# Shaping a Nanobody Against a Micromonospora Flavin Reductase

The target is a flavin reductase from Micromonospora, and the sequence used here may be a single domain of it. The binding site is mostly helical, with a stretch of loop at one edge.

Target sequence: MSENRSQQHRDRRPMPDPHEPVSPSWQCRDCGREWPCPSRRQILLDEYRQQSTNLRVYLATCLTSATQDLTANPADLRDRFLGWVPHRVWS

Starting nanobody (VHH): QVQLQESGGGLVQPGGSLRLSCAASGFDLSDYSLSWVRQAPGEGREWVSSINKRGDTKYYADSVKGRFTIARDNVKNTLYLLMDSLKSDDTAVYYCARHSGLGRFGEASWGQGTQVTVSS

Computed backbone of the complex, before any changes:
């Protein structure tokens, strides 16, 4: 029974969101590119368009977790996780 | 029960300084990455700063870089935000947040917030 990520139960495994990351490699589960992949970026932009919390909150969470799994320097990771997010749109 | 309690906010003039604290109870702060997030009236919640579990990597939003410093004291189970050179745009309720790895947005826990008001 997992302990699903939180919400719906079924006898089946929960349906994961498209293009989620795989720990500890931080590759996209679906397409294998570095996460967040292009598809995930678009999904996130659409999802957060009307949210009361900025997309950067979520991505900064992922970034800080990734620094413990990945050996790239912190500035490169910051660019990878946050650098693509439009500044004025999220505001 | 997991609780986060922010404190240290207040009324301050532009150019002033404040230190915010976030006391954690019900869990060991050292097991988590942590963030400060703020919300101004009528706005969405905005990311301010994050610090990883070990404390060796710190990130800041561009709007606060060079003025704010995030720090953690795992012995006291407390997260801090040292704010210098405050501007009116920094007026907001400040929240600390605990992150649980790859959790989705909304899986973070946060406290009740502490009000920071910057005005002359």
């Amino acid at each position: 029974m997992s302990e699903n990520r939180s919400q719906q139960h079924r006898d089946r495994r929960p349906m994961p969101d498209p293009h989620e990351p795989v720990s500890p490699s931080w590759q996209c589960r679906d397409c294998g590119r570095e996460w967040p992949c292009p598809s995930r970026r678009q999904i996130l932009l659409d999802e957060y368009r009307q949210q009361s919390t900025n997309l950067r909150v979520y991505l900064a969470t992922c970034l800080t977790s990734a620094t413990q799994d990945l050996t790239a320097n912190p500035a490169d990771l910051r660019d990878r996780f946050l650098g693509w997010v439009p500044h004025r749109v999220w505001s | 029960q997991v609780q986060l309690q922010e404190s240290g906010g207040g009324l301050v003039q532009p150019g002033g300084s404040l230190r915010l604290s976030c006391a954690a109870s019900g869990f060991d702060l050292s097991d988590y990455s942590l963030s400060w997030v703020r919300q101004a009236p009528g706005e969405g919640r905005e990311w301010v700063s994050s610090i990883n579990k070990r404390g060796d990597t710190k990130y800041y939003a561009d709007s606060v870089k060079g003025r704010f410093t995030i720090a953690r004291d795992n012995v006291k189970n407390t997260l801090y935000l040292l704010m210098d050179s405050l501007k009116s745009d920094d007026t907001a309720v400040y929240y600390c947040a605990r992150h649980s790895g790859l959790g989705r947005f909304g899986e973070a826990s946060w406290g009740q917030g502490t009000q920071v008001t910057v005005s002359s």

Residues are numbered sequentially along each chain, without an antibody numbering scheme. All structures and outcomes come from calculation, not experiment. Every replacement is in the nanobody, and each mutant is compared with the working design, the best so far.

## CDR3 and CDR2 against the helices

The first mutant carries Phe105→Met in CDR3, where the ring rests on target Thr53 and Tyr58. Predicted affinity is essentially unchanged, and Phe105 stays. Methionine keeps only the Tyr58 contact, which suggests that the ring is dispensable.

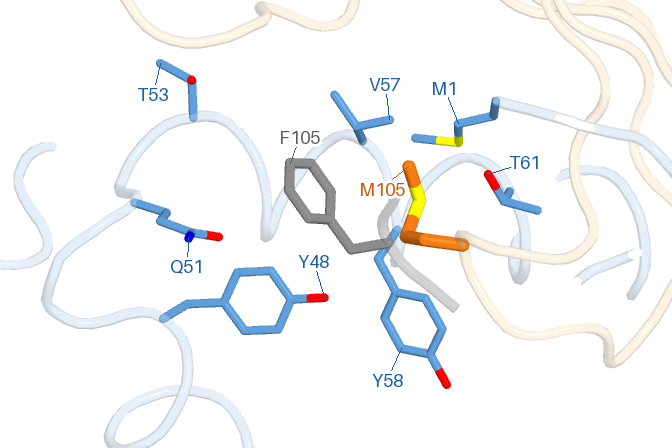
Phe105→Met, with the old side chain gray, the new one orange, and target residues, including Thr53 and Tyr58, blue. Only one of the repeated predictions is pictured each time, with dashes for its possible hydrogen bonds; the description keeps to bonds found in a majority of the models.

In CDR2, Asn52→Tyr is paired with Thr57→Tyr. Asn52 grazes target Thr64, Thr67 and Gln68, while Thr57 lies against Thr67. The calculation strongly disfavors the pair. It finds no reliable binding arrangement, so contacts cannot explain the loss.

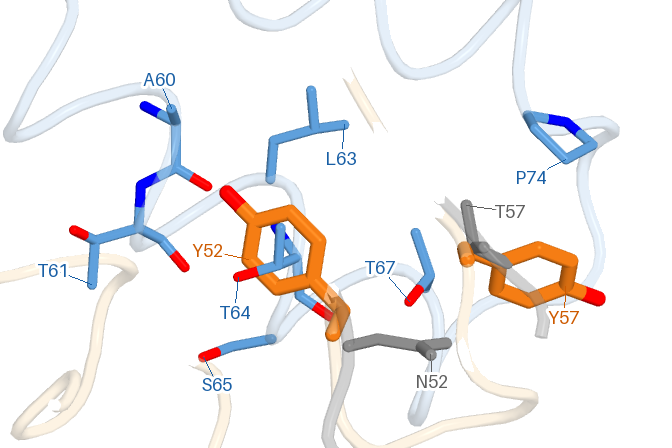
Asn52→Tyr and Thr57→Tyr, laid onto the earlier pose near target Thr64 and Thr67.

Thr57→Tyr now accompanies Leu102→Lys and Phe105→Gly. Thr57 meets target Thr67, Leu102 meets Pro21 and Trp26, and Phe105 meets Thr53 and Tyr58. Predicted affinity is higher, and all three replacements enter the working design. Tyr57 spans target Thr67 and Gln68, Lys102 only brushes Tyr58, and Gly105 has no lasting contact. The nanobody also shifts: its Ser33 reaches target Thr61, and framework Val37 and Arg45 trade earlier contacts for new ones with target Thr53. Shedding hydrophobic bulk from CDR3 may allow a better seating, but no single replacement can be credited.

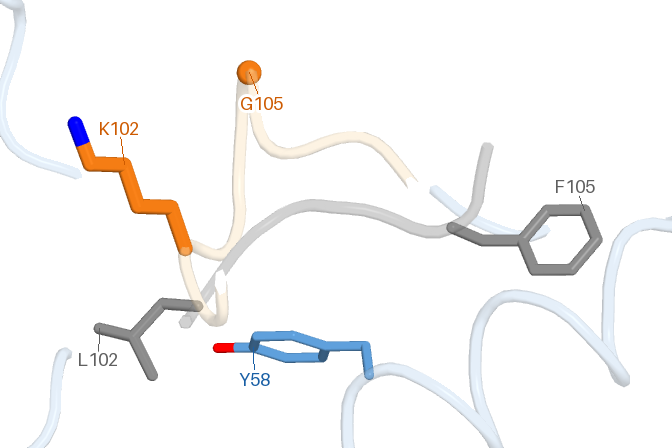
Phe105→Gly and Leu102→Lys near target Tyr58, with the old binder laid onto the new pose.

Asn52→Tyr is next tested alone. The asparagine now touches target Thr64 and hydrogen-bonds to Gln68. The mutant performs about equally in silico and is not kept. Tyrosine covers target Thr64, Ser65 and Gln68, and nanobody Arg54 picks up a hydrogen bond to Gln68, apparently an even exchange.

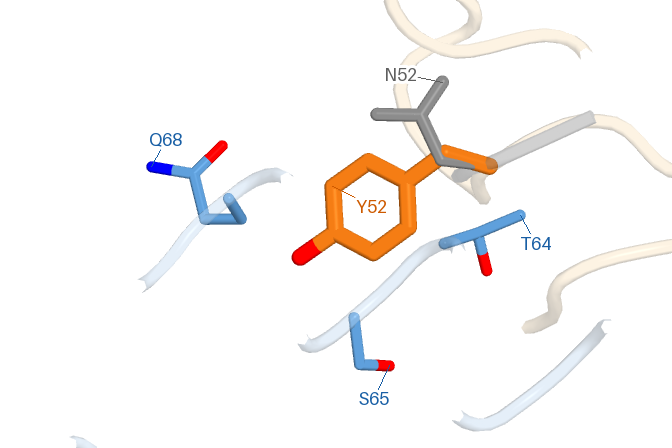
Asn52→Tyr beside target Thr64, Ser65 and Gln68.

## The CDR3 loop and the CDR2 strand

Asn52→Tyr is then combined with Gly101→Val and Gly103→Ser. Gly101 lightly touches target Tyr58, Thr61 and Cys62, and Gly103 skims Asp17, Arg40, Tyr48 and Tyr58. Predicted affinity is much lower. Tyr52 sits as before, Val101 presses on target Thr61 and Cys62, and Ser103 finds no stable partner. Since Tyr52 alone is neutral, the CDR3 changes are the likelier cause, perhaps because branched valine restricts the loop.

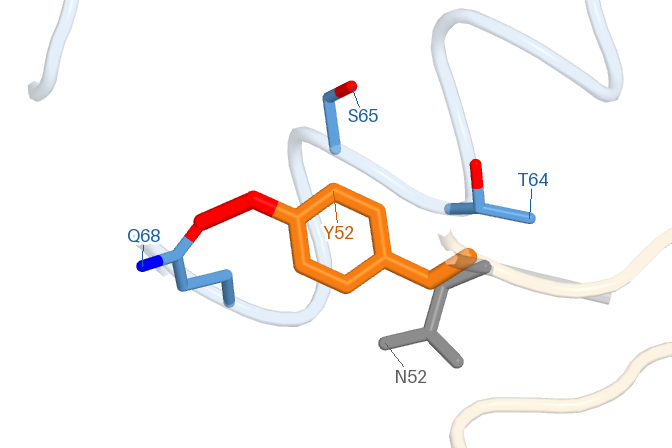
Asn52→Tyr in the triple mutant, with target Thr64, Ser65 and Gln68.

Another mutant joins Gly103→Ser, at that same loosely engaged glycine, to Ala108→Ile, where alanine has no persistent contact. It outperforms the working design in silico, and both replacements are carried forward. Ser103 hydrogen-bonds to target Glu20, and Ile108 lies against Asn54 and Val57, while nanobody His99 loses its Val57 contact. The hydrogen bond, the added nonpolar surface, or both may account for the gain.

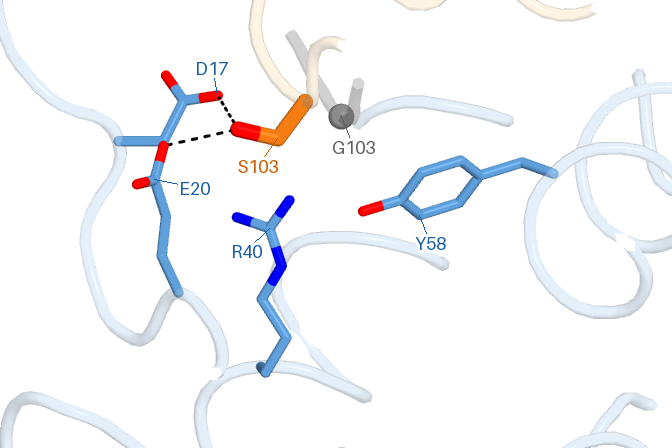
Gly103→Ser among target Asp17, Glu20, Arg40 and Tyr58.

Tyr59→Leu comes with Ser103→Trp. Tyr59 lies across target Leu63, Thr64 and Arg78 and hydrogen-bonds to Thr67, while Ser103 bonds to Glu20. This combination is heavily disfavored by the calculation. Leu59 reaches only target Ala60 and Leu63. Trp103 contacts Glu20, Pro21, Trp26 and Cys62, with backbone hydrogen bonds to Arg40 and Tyr58. These additions seemingly cannot offset the losses in CDR2, which also lets go of target Gln68.

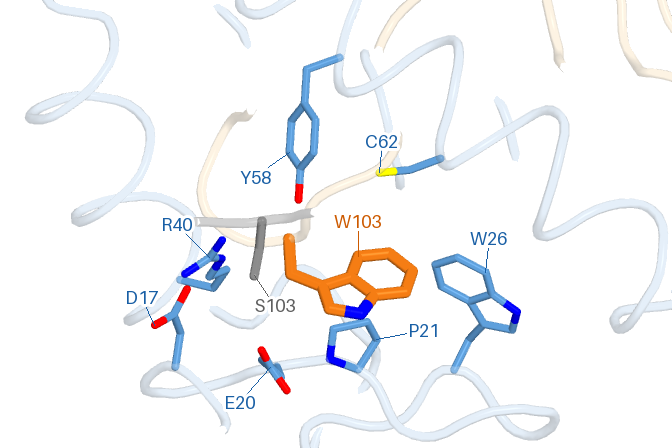
Ser103→Trp near target Glu20, Pro21, Trp26 and Cys62.

Tyr57→Arg, His99→Met and Ser103→Pro are made together. Tyr57 covers target Thr67 and Gln68, His99 leans on Tyr58, and Ser103 holds Glu20. The result is a far lower predicted affinity. Arg57 retains only Thr67, Met99 touches target Val57 and Tyr58, and Pro103 makes no steady contact. Proline lacks serine's hydroxyl and constrains the backbone, a plausible cost, though the other replacements may contribute.

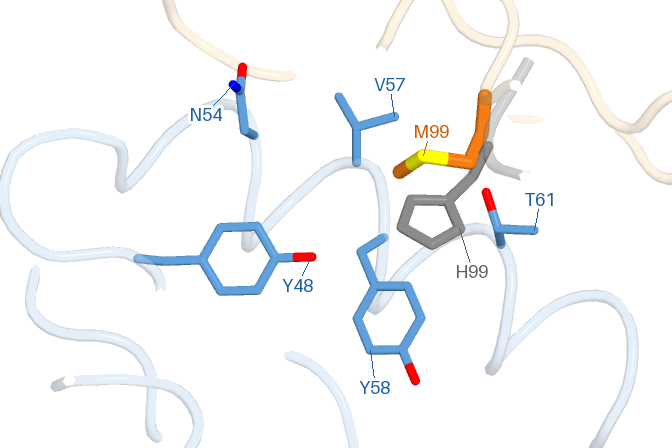
His99→Met beside target Val57 and Tyr58.

The next mutant carries Asn52→His, Tyr59→Arg and Ile108→Glu. Asn52 and Tyr59 hydrogen-bond to target Gln68 and Thr67, respectively, and Ile108 covers Asn54 and Val57. It underperforms severely in silico and yields no trustworthy pose. Charge may be responsible, since arginine would sit near target Arg78 and glutamate against nonpolar Val57.

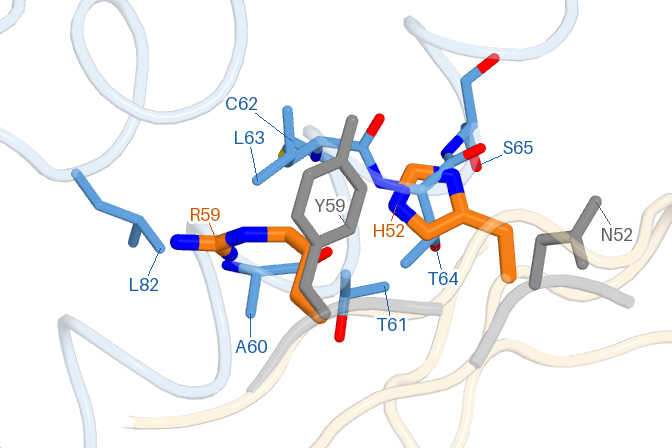
Tyr59→Arg and Asn52→His, laid onto the earlier pose near target Leu63 and Thr64.

Gly105→Arg changes a residue that just reaches target Glu47. The calculation shows no clear preference, so glycine remains. Arginine lies along Glu47 without a salt bridge, and Ser103 loses its bond to target Glu20, so gain and loss may cancel.

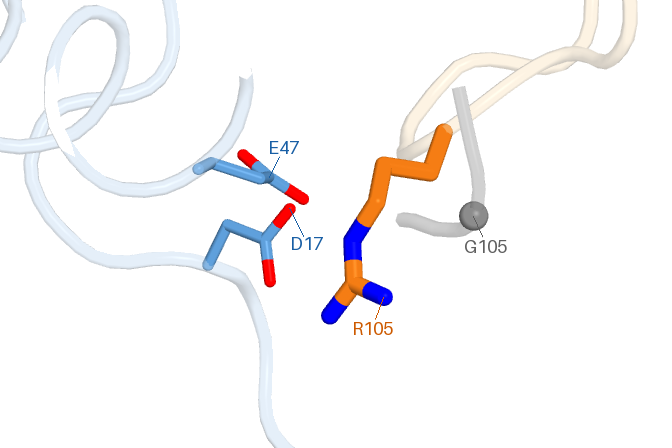
Gly105→Arg with target Asp17 and Glu47.

## Along the central helix

Lys58→Pro is paired with His99→Ala. Nanobody Lys58 has no regular target partner, whereas His99 rests against target Tyr58. Predicted affinity is sharply lower. The pose shifts, Pro58 remains unengaged, and Ala99 scarcely reaches target Val57 and Thr61. Proline may distort the strand carrying nanobody Tyr57 and Tyr59, while alanine gives up the histidine's contact.

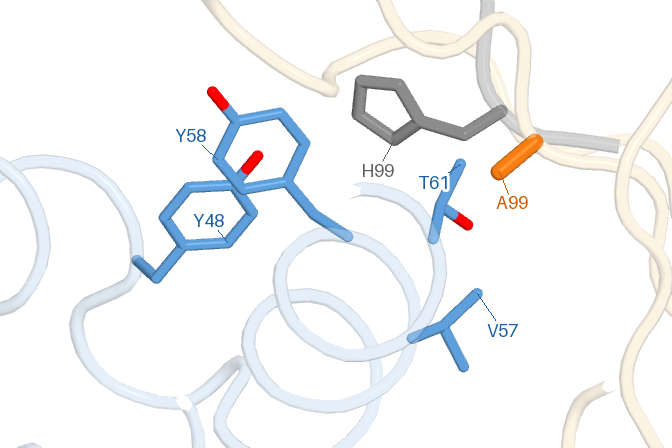
His99→Ala near target Val57, Tyr58 and Thr61.

Ser35→Val in CDR1 accompanies Tyr57→Glu. The serine grazes target Val57, and the tyrosine covers Thr67 and Gln68. The mutant is strongly disfavored by the calculation. No dependable pose emerges, so crowding at position 35 and an unsuitable charge at 57 are only conjectures.

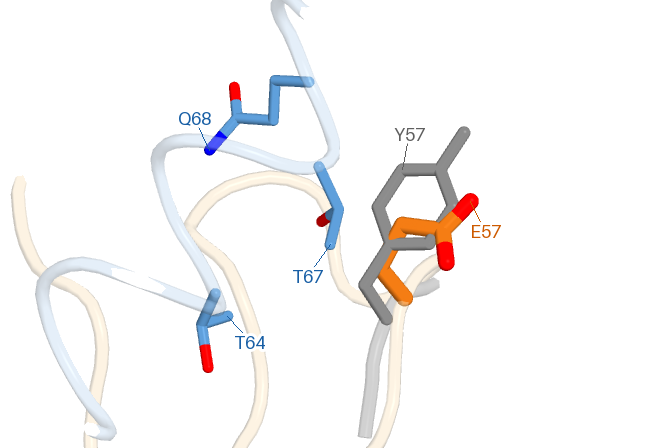
Tyr57→Glu with target Thr64, Thr67 and Gln68.

Tyr59→Ser alone replaces the side chain that meets target Leu63, Thr64, Thr67 and Arg78. Predicted affinity falls steeply. Serine keeps just a faint contact with Leu63, and nanobody Asn52 and Tyr57 both lose target Gln68. The tyrosine therefore appears both to cover the helix and to position its CDR2 neighbors.

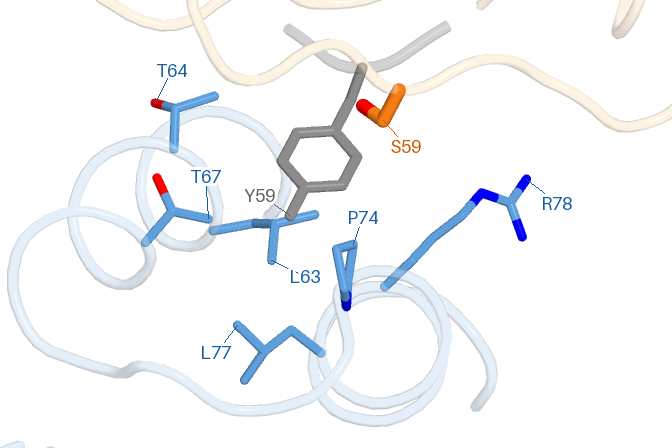
Tyr59→Ser among target Leu63, Thr64, Thr67 and Arg78.

Ser50→Asp is combined with Ser103→Phe. Ser50 lightly meets target Ala60 and Thr64, and Ser103 bonds to Glu20. In silico, the pair underperforms by a wide margin. Asp50 sits against target Ala60, while Phe103 exchanges the Glu20 bond for contacts with Pro21 and Trp26 and a backbone hydrogen bond to Tyr58. An unpaired carboxylate beside alanine is probably costly, and bulk at 103 may be too.

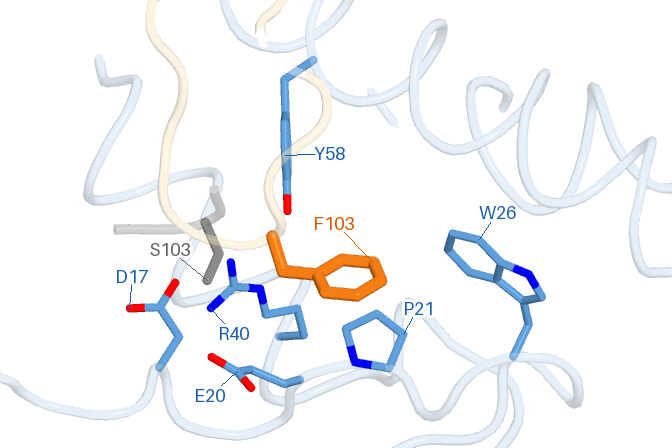
Ser103→Phe near target Glu20, Pro21, Trp26 and Tyr58.

## The base of CDR3 and the CDR2 edge

Gly105→Asn, Gly106→Ala and Ile108→Leu alter the end of CDR3. The glycines skim target Glu47 and Tyr48, respectively, and Ile108 touches Asn54 and Val57. Predicted affinity is lower. Leucine preserves both contacts, but Asn105 and Ala106 add little. Nanobody Arg104 gains a salt bridge to target Glu47, while Ser103 loses Glu20. The glycines may permit a more suitable loop shape.

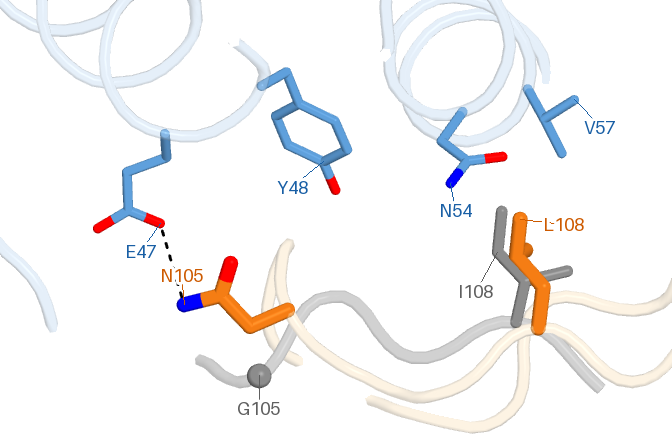
Ile108→Leu and Gly105→Asn with target Glu47, Tyr48, Asn54 and Val57.

Tyr57→Ile exchanges the ring over target Thr67 and Gln68 for a branched aliphatic group. The calculation favors this mutant, which becomes the working design. Isoleucine keeps both contacts and adds target Thr64, which nanobody Tyr59 gives up. Its compact shape probably fits better against the two threonines.

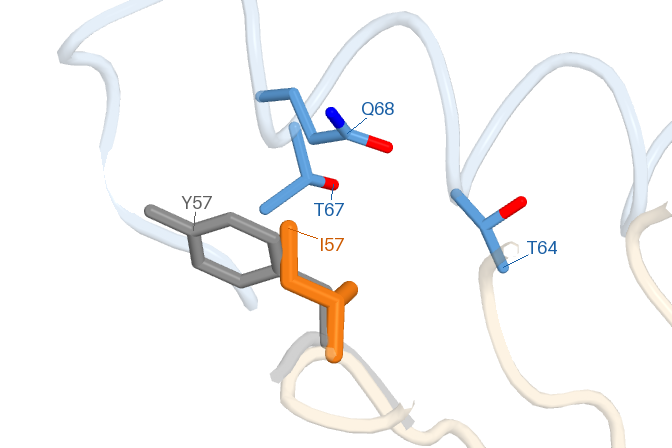
Tyr57→Ile beside target Thr64, Thr67 and Gln68.

With Ile57 in place, Asn52→Tyr again replaces the amide that touches target Thr64 and bonds to Gln68. Predicted affinity holds about level, and asparagine is retained. The ring spreads over target Thr64, Ser65 and Gln68, where broader contact seems only to compensate for the lost hydrogen bond.

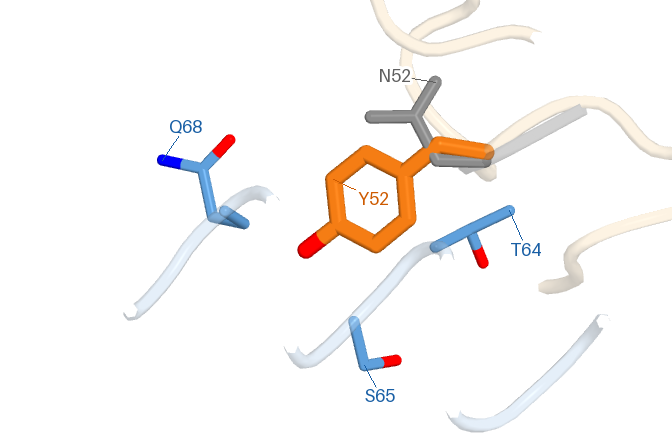
Asn52→Tyr against target Thr64, Ser65 and Gln68.

Ile57→Tyr is joined by His99→Ala and Lys102→Ser. Ile57 contacts target Thr64, Thr67 and Gln68, while His99 rests on target Tyr58 and Lys102 brushes it. The mutant underperforms in silico. Tyr57 lacks the Thr64 contact, Ala99 loses Tyr58, and Ser102 remains marginal. Undoing the favored isoleucine could explain the decline by itself, leaving the cost of Ala99 uncertain.

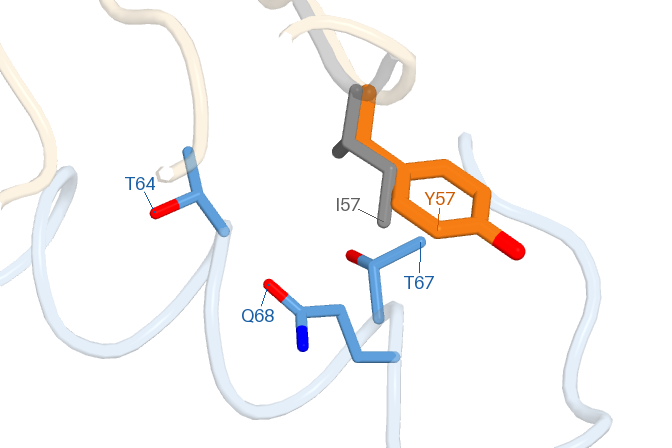
Ile57→Tyr with target Thr64, Thr67 and Gln68.

## The interface as a whole

The best design carries Thr57→Ile, Leu102→Lys, Gly103→Ser, Phe105→Gly and Ala108→Ile. Its predicted affinity is far higher than that of the starting nanobody, and its interface is modelled with confidence.

Final sequence: QVQLQESGGGLVQPGGSLRLSCAASGFDLSDYSLSWVRQAPGEGREWVSSINKRGDIKYYADSVKGRFTIARDNVKNTLYLLMDSLKSDDTAVYYCARHSGKSRGGEISWGQGTQVTVSS

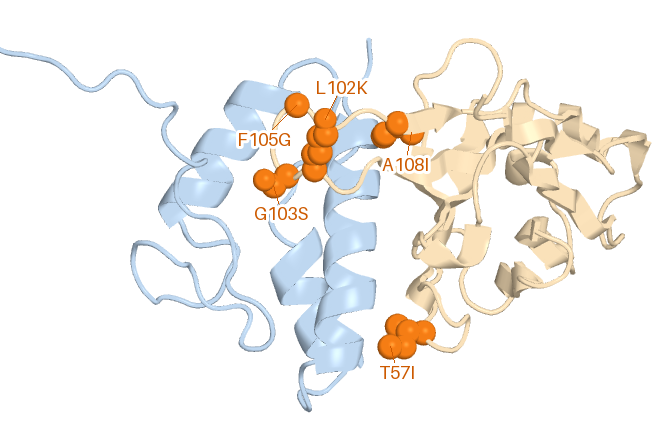
The final complex, with the target pale blue, the nanobody pale orange, and side chains that differ from the start as orange spheres.

The predictions favor a CDR2 that fits closely along the central helix. Position 59 calls for tyrosine, covering target Leu63, Pro74 and Arg78 and hydrogen-bonding to Thr67. Position 57 does best with compact, hydrophobic isoleucine, while 52 accepts asparagine or tyrosine. The unaltered framework supplies further modelled contacts, with Trp47 against target Arg56, Val57, Ala60 and Leu82, and Asp62 in a salt bridge with Arg78.

In CDR3, the favored combination has a small hydrogen-bond donor at 103 facing target Glu20 and a branched hydrophobe at 108 over Asn54 and Val57. It keeps His99 against target Tyr58 and Arg104 paired with Asp17, and needs no large side chain at 105.

The calculations argue most directly against shrinking Tyr59. On the weaker evidence of combined replacements, they also discourage acidic residues at nanobody positions 50, 57 and 108, proline at 58 or 103, aromatic bulk at 103, and the loss of Gly101 or Gly106.